Minibinder variants against an Actinomycetes thioesterase domain-containing protein

Target, a thioesterase domain-containing protein from Actinomycetes: MSIDVTDGVVTRQRVYLDDLDGFGVLHHAGYAVLFDRAVIDYWLEAGWKPDPRESVQVVRELTITYHAPIVGMCDVDVHFWVERAGRTSVTYRFEVLSTTHAVRHAEGSRVLVNLDPDSLRPVPLTDTMWEIAGPLLGRGVARPES

Starting minibinder: SLAQAIAATQRAIAELRQQLSNYQGLIKRLKRKIKRVKEKLKREGSPETAHELAEGQAKLQQVKEQTEEIKKMIPEAEAKLAELQAQ

Predicted complex (target, then binder):
Amino acid sequence: MSIDVTDGVVTRQRVYLDDLDGFGVLHHAGYAVLFDRAVIDYWLEAGWKPDPRESVQVVRELTITYHAPIVGMCDVDVHFWVERAGRTSVTYRFEVLSTTHAVRHAEGSRVLVNLDPDSLRPVPLTDTMWEIAGPLLGRGVARPES
Amino acid sequence: SLAQAIAATQRAIAELRQQLSNYQGLIKRLKRKIKRVKEKLKREGSPETAHELAEGQAKLQQVKEQTEEIKKMIPEAEAKLAELQAQ
Repeated sequence: MSIDVTDGVVTRQRVYLDDLDGFGVLHHAGYAVLFDRAVIDYWLEAGWKPDPRESVQVVRELTITYHAPIVGMCDVDVHFWVERAGRTSVTYRFEVLSTTHAVRHAEGSRVLVNLDPDSLRPVPLTDTMWEIAGPLLGRGVARPES
Repeated sequence: SLAQAIAATQRAIAELRQQLSNYQGLIKRLKRKIKRVKEKLKREGSPETAHELAEGQAKLQQVKEQTEEIKKMIPEAEAKLAELQAQ
């Protein structure tokens, strides 16, 4: 009956009035914001302390498929996990679900690349980053060997 | 537990019914906008107004399709609840 969320994590997010269009429907860009907030919440709660002098993370690719519209202000659950763990990049999968997990509102993927802040070249994720990412690794996904 | 499954199914049914109500309200609002755009198109047959009508009609069709999906999910969830309650 409900969508399987065994892999990765689920983070509750809220749709606010300012996120809605003139019909009271979540703007298509709002799904990216919900996902981004969910990831940020996870990393901050895990104790991540971003330092742009040490590394910079950039989004290389974002794909979203829209299913059931979100109408009105409400809570949703953002379910996400790491689908692919590269040396210098991470591919997330995510889905935006109703809080009972009966309805999938949207799903997608996002490629994040870790960069050196001076050269802007891709560099490996640190051991600390991988330790924090451990609970996010999807079924059968292993961190890269260093 | 069985009690937890029953409660979760009851919450899902309530949520689906609320979403159905929200979608039906949205359909009404879209139909009103489409009517106004059709009237504007008759007065001002501009490409911009024609595009606005096409967008509204496409959005209405998408919401109608999702509404039918929710309508199918409700009796399925109700049948699941009945099975759980019979245990």

All structures and binding outcomes described here were predicted by computation, not measured.

1. The swap A12→I, on the binder's first helix, made predicted binding stronger. Alanine had only grazed the target's T100 and A102, whereas isoleucine rested against both and reached M1 as well. The larger hydrophobic side chain probably filled space beside this loop that a methyl group left open. This design became the incumbent.

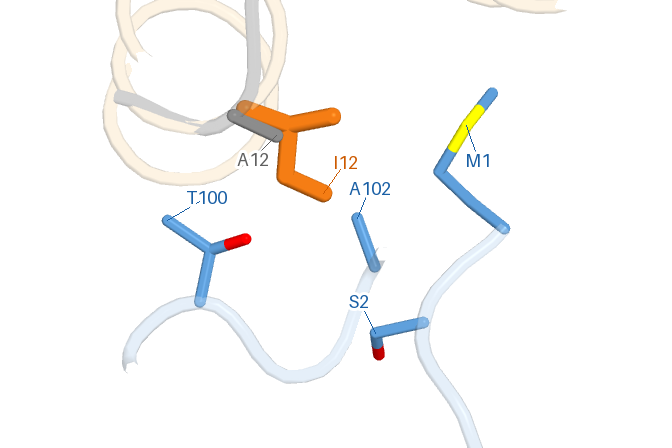
The A12→I swap near target M1, S2, T100 and A102, with the old side chain in gray, the new one in orange and target residues in blue. Each close-up shows one of several predicted models, with close polar atoms joined by dashes; only those that persist from model to model count as bonds in the text.

2. With E15→N/R29→N, computed binding went down. Binder E15 had hydrogen-bonded to target S98 and T100, including the T100 backbone, and binder R29 to the backbone of target F23. The asparagines still touched T100 and F23, respectively, but made none of those bonds, perhaps for lack of reach or charge. Either swap could have been responsible, and both were dropped.

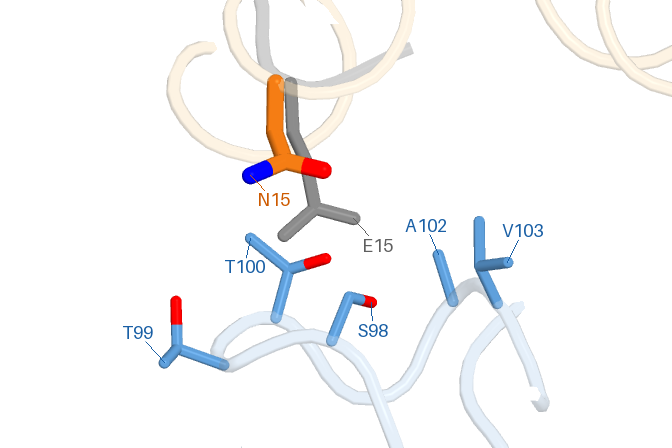
The E15→N swap beside target S98, T99 and T100.

3. K33→H/Q62→H raised computed binding, and both swaps were kept. Binder H33 lay against target F23 as the lysine had. On the second helix, Q62 had scarcely reached target H67, but H62 settled against it and hydrogen-bonded to its backbone. Binder Q66 also gained a bond to the backbone of target A68, and binder I70 met target V103. The contacts point toward position 62, though neither swap was tested alone.

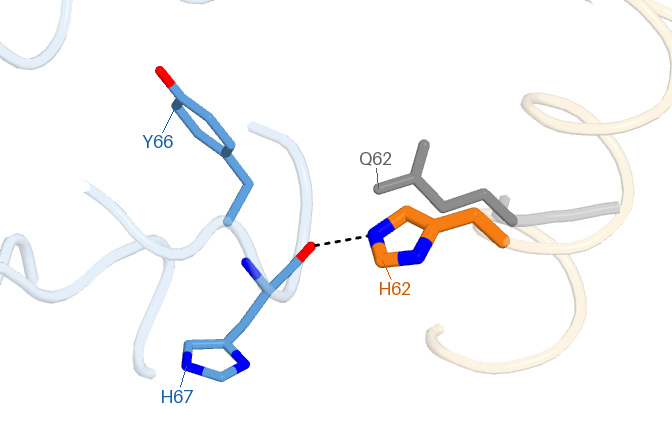
The Q62→H swap with target Y66 and H67.

4. Predicted binding was far weaker after E15→L, so the incumbent stayed. Leucine remained against target T100, but its side chain could not replace the glutamate's hydrogen bonds to S98 and T100, the likeliest reason for the drop. Elsewhere, binder H62 picked up target P69, while binder K59 lost its salt bridge to target D21 and binder I70 parted from target V103.

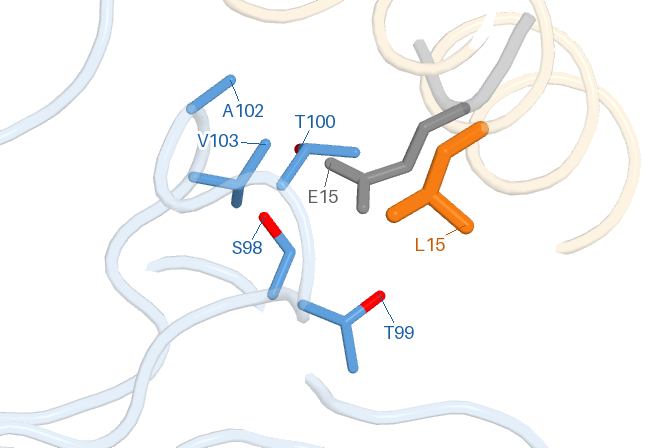
The E15→L swap with target S98, T99, T100, A102 and V103.

5. E76→V, on the second helix, left computed binding about where it was. Glutamate and valine alike only brushed the target's M1, so the more hydrophobic side chain apparently found little to bury. The swap was not kept.

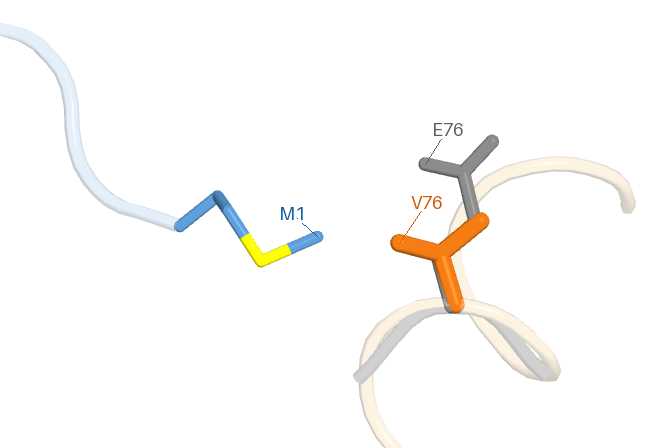
The E76→V swap near target M1.

6. The design with E15→D/H33→S matched the incumbent in predicted binding and did not replace it. Aspartate kept the hydrogen bonds to target S98 and T100, apart from the one to the T100 backbone, and serine still touched target F23. Contacts from binder I12 to target T100 and from binder M73 to target A102 fell away. Set beside the leucine result, this suggested that a carboxylate at position 15 mattered more than its exact reach.

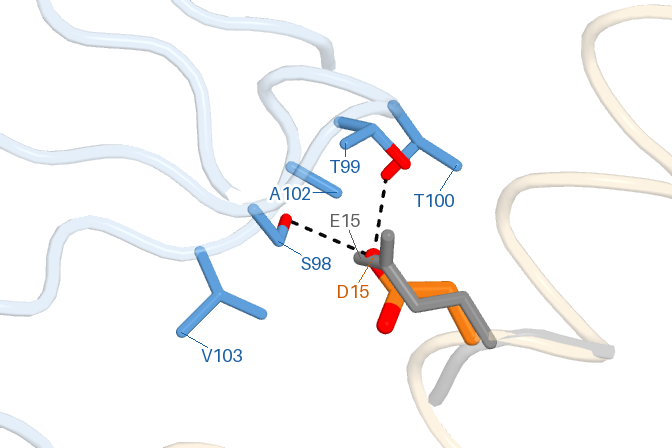
The E15→D swap alongside target S98, T99 and T100.

7. E76→Q made no appreciable difference to computed binding. Glutamine skimmed target M1 just as glutamate had, so the charge at this peripheral position seemed unimportant. The incumbent retained E76.

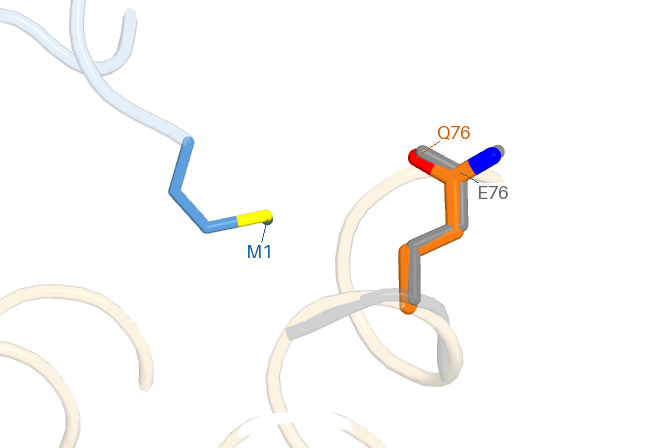
The E76→Q swap, shown with target M1.

8. With E15→M/A77→I, computed binding fell steeply, and the pair was discarded. In the incumbent, E15 had bonded to target S98 and T100, and A77 had sat against target M1. The new design could not be placed reliably on the target, so its contacts could not be read. Loss of the carboxylate would fit the earlier results, but crowding by isoleucine at position 77 could not be excluded.

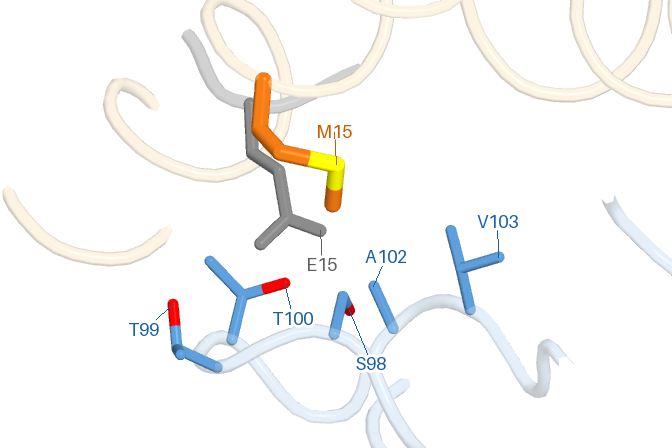
The E15→M swap with target S98, T99, T100, A102 and V103.

9. Q19→I strengthened predicted binding and was carried forward. Binder Q19, which lay against target V103 in the starting design, made only glancing contact with S98 and H105 in the incumbent. Isoleucine nestled against V103, a natural hydrophobic partner, and nearby binder E15 gained closer contact with target S98 and hydrogen bonds to the side chain and backbone of T99. Better seating on this loop apparently outweighed losses on the second helix: the K59 salt bridge to target D21, the packing of H62 against target H67, and the Q66 bond to the backbone of target A68.

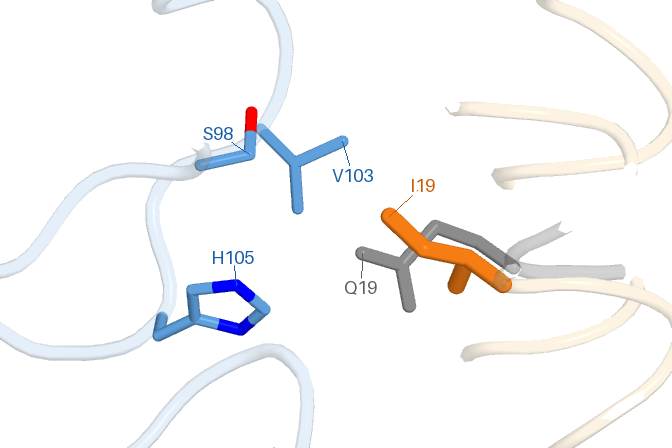
The Q19→I swap among target S98, V103 and H105.

10. Computed binding held level with V63→M, which was not kept. Methionine leaned on target P69, which valine had hardly reached, and binder L26 gained contact with target F23. However, binder H62 lost its bond to the backbone of target H67, and binder Q66 came away from H67 and A68. The gains and losses may have cancelled.

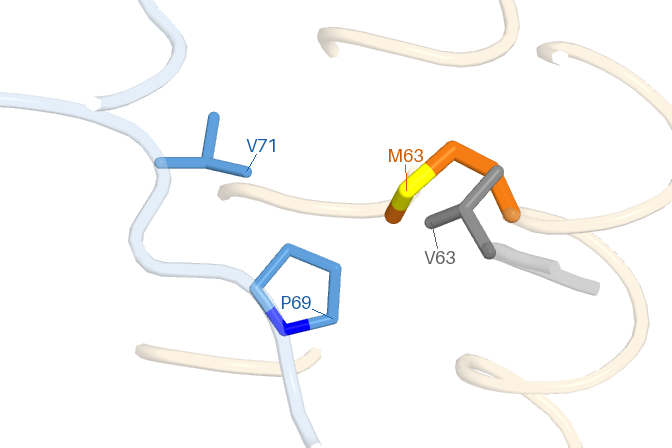
The V63→M swap near target P69 and V71.

11. A3→E left predicted binding essentially unchanged. Neither residue, near the start of the first helix, made a lasting contact with the target, and the incumbent stood.

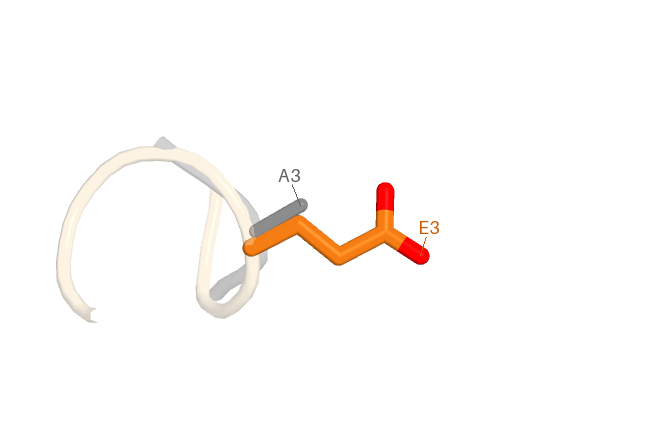
The A3→E swap, with no target residue close enough to be drawn.

12. After L30→E, computed binding was about the same, and the leucine stayed. Both side chains lay against target F23. A charge would seem a poor match for an aromatic ring, but glutamate's methylene groups may have supplied enough contact.

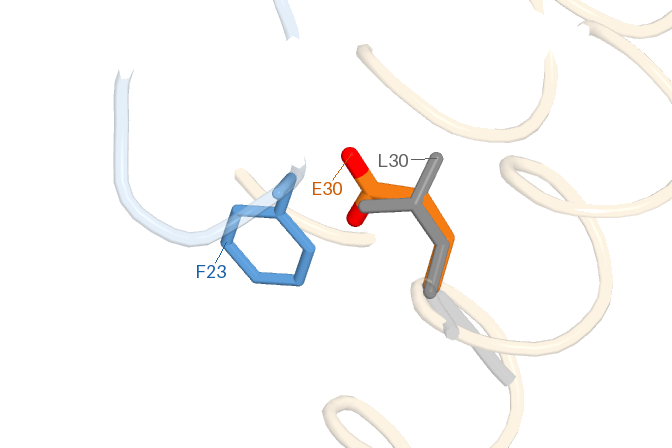
The L30→E swap beside target F23.

13. L30→F produced no real shift in predicted binding and was set aside. Phenylalanine met target F23 as leucine had, with no evident benefit from pairing the rings. Position 30 thus appeared to tolerate aliphatic, acidic and aromatic side chains.

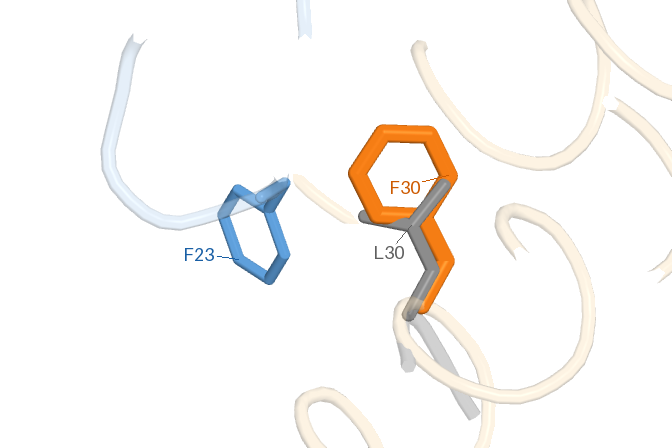
The L30→F swap beside target F23.

14. The pair E39→G/Q66→R came out even with the incumbent in computed binding, and neither swap was kept. Binder position 39 had no stable target contact before or after. Arginine at 66 stayed against target A68 and P69 but gave up the glutamine's contact with H67, and it formed no salt bridge.

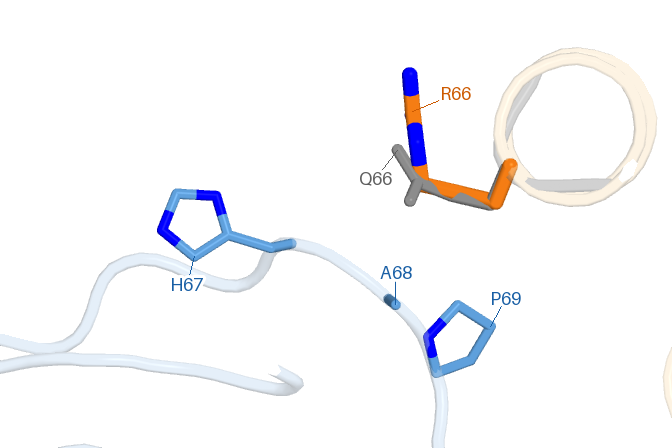
The Q66→R swap with target H67, A68 and P69.

15. Predicted binding barely differed with N22→D/T49→S, so the incumbent remained. Aspartate still touched target V71 but lacked the asparagine's hydrogen bond to its backbone, which suggested that this bond was dispensable. Neither residue at binder position 49 engaged the target consistently.

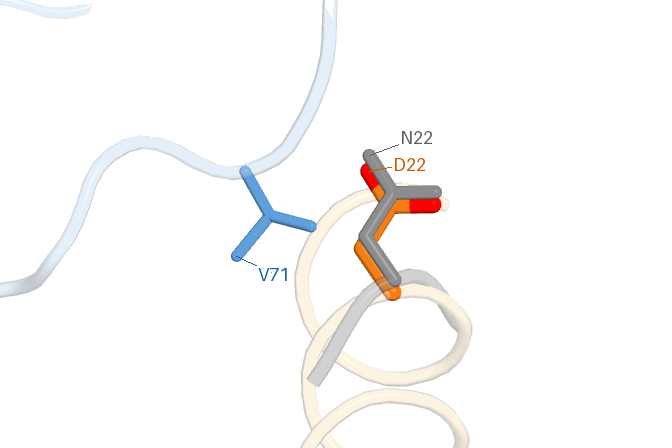
The N22→D swap next to target V71.

16. Q66→Y moved computed binding neither clearly up nor down, and was not adopted. Tyrosine covered the same target stretch as glutamine, H67, A68 and P69, while binder H62 added a contact with P69. The larger side chain seemed to be accommodated without offering any advantage.

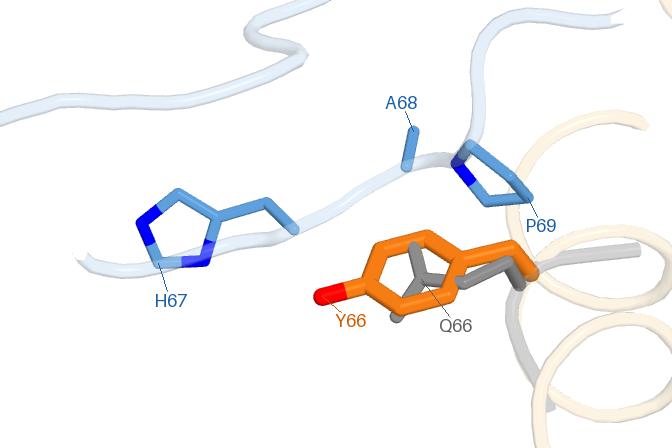
The Q66→Y swap alongside target H67, A68 and P69.

The best design overall was design 9, which carried A12→I/Q19→I/K33→H/Q62→H. Its predicted binding was far stronger than that of the start, and its interface was modelled with confidence.

Its sequence: SLAQAIAATQRIIAELRQILSNYQGLIKRLKRHIKRVKEKLKREGSPETAHELAEGQAKLQHVKEQTEEIKKMIPEAEAKLAELQAQ

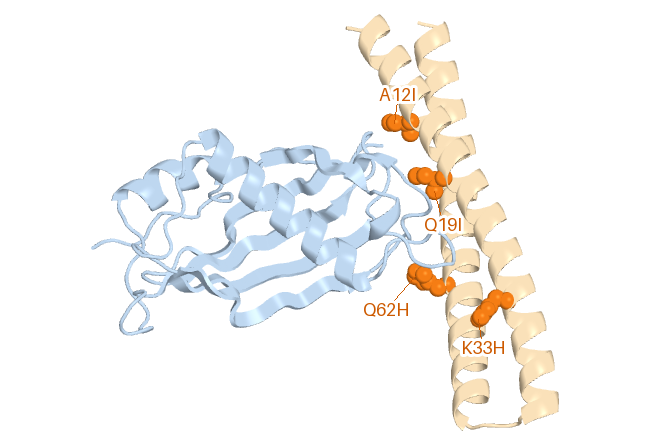
The whole final complex, with the target in pale blue, the binder in pale orange and the side chains that differ from the start as orange spheres.

Above all, the predictions favored a carboxylate at binder position 15, hydrogen-bonded to the hydroxyl-rich target loop of S98, T99 and T100. Glutamate filled that role, and aspartate served about as well in the one paired design that included it. On either side, they favored branched hydrophobic residues, with I12 against target M1, T100 and A102, and I19 against target V103. Each of these raised computed binding as a single swap.

The rest of the modelled interface combined surface packing with hydrogen bonds to the target's backbone. Binder N22 bonded to target V71, Y23 to target P69, R29 to target F23 and H62 to target H67. The N22 bond looked expendable, Y23 was never varied, and positions 29 and 62 changed only in pairs, so the separate worth of those side chains remained uncertain. Binder L26, L30 and H33 covered the target's V25 and F23, while binder M73, A77 and K80 lined the edge at target A102 and M1.

Binder positions 30, 63, 66 and 76 accepted the swaps tried with little predicted effect, and the salt bridge to target D21 was absent from the best design. The change to avoid was removing the carboxylate at position 15: every design that did so had weaker predicted binding, and those with a hydrophobic residue there fell furthest.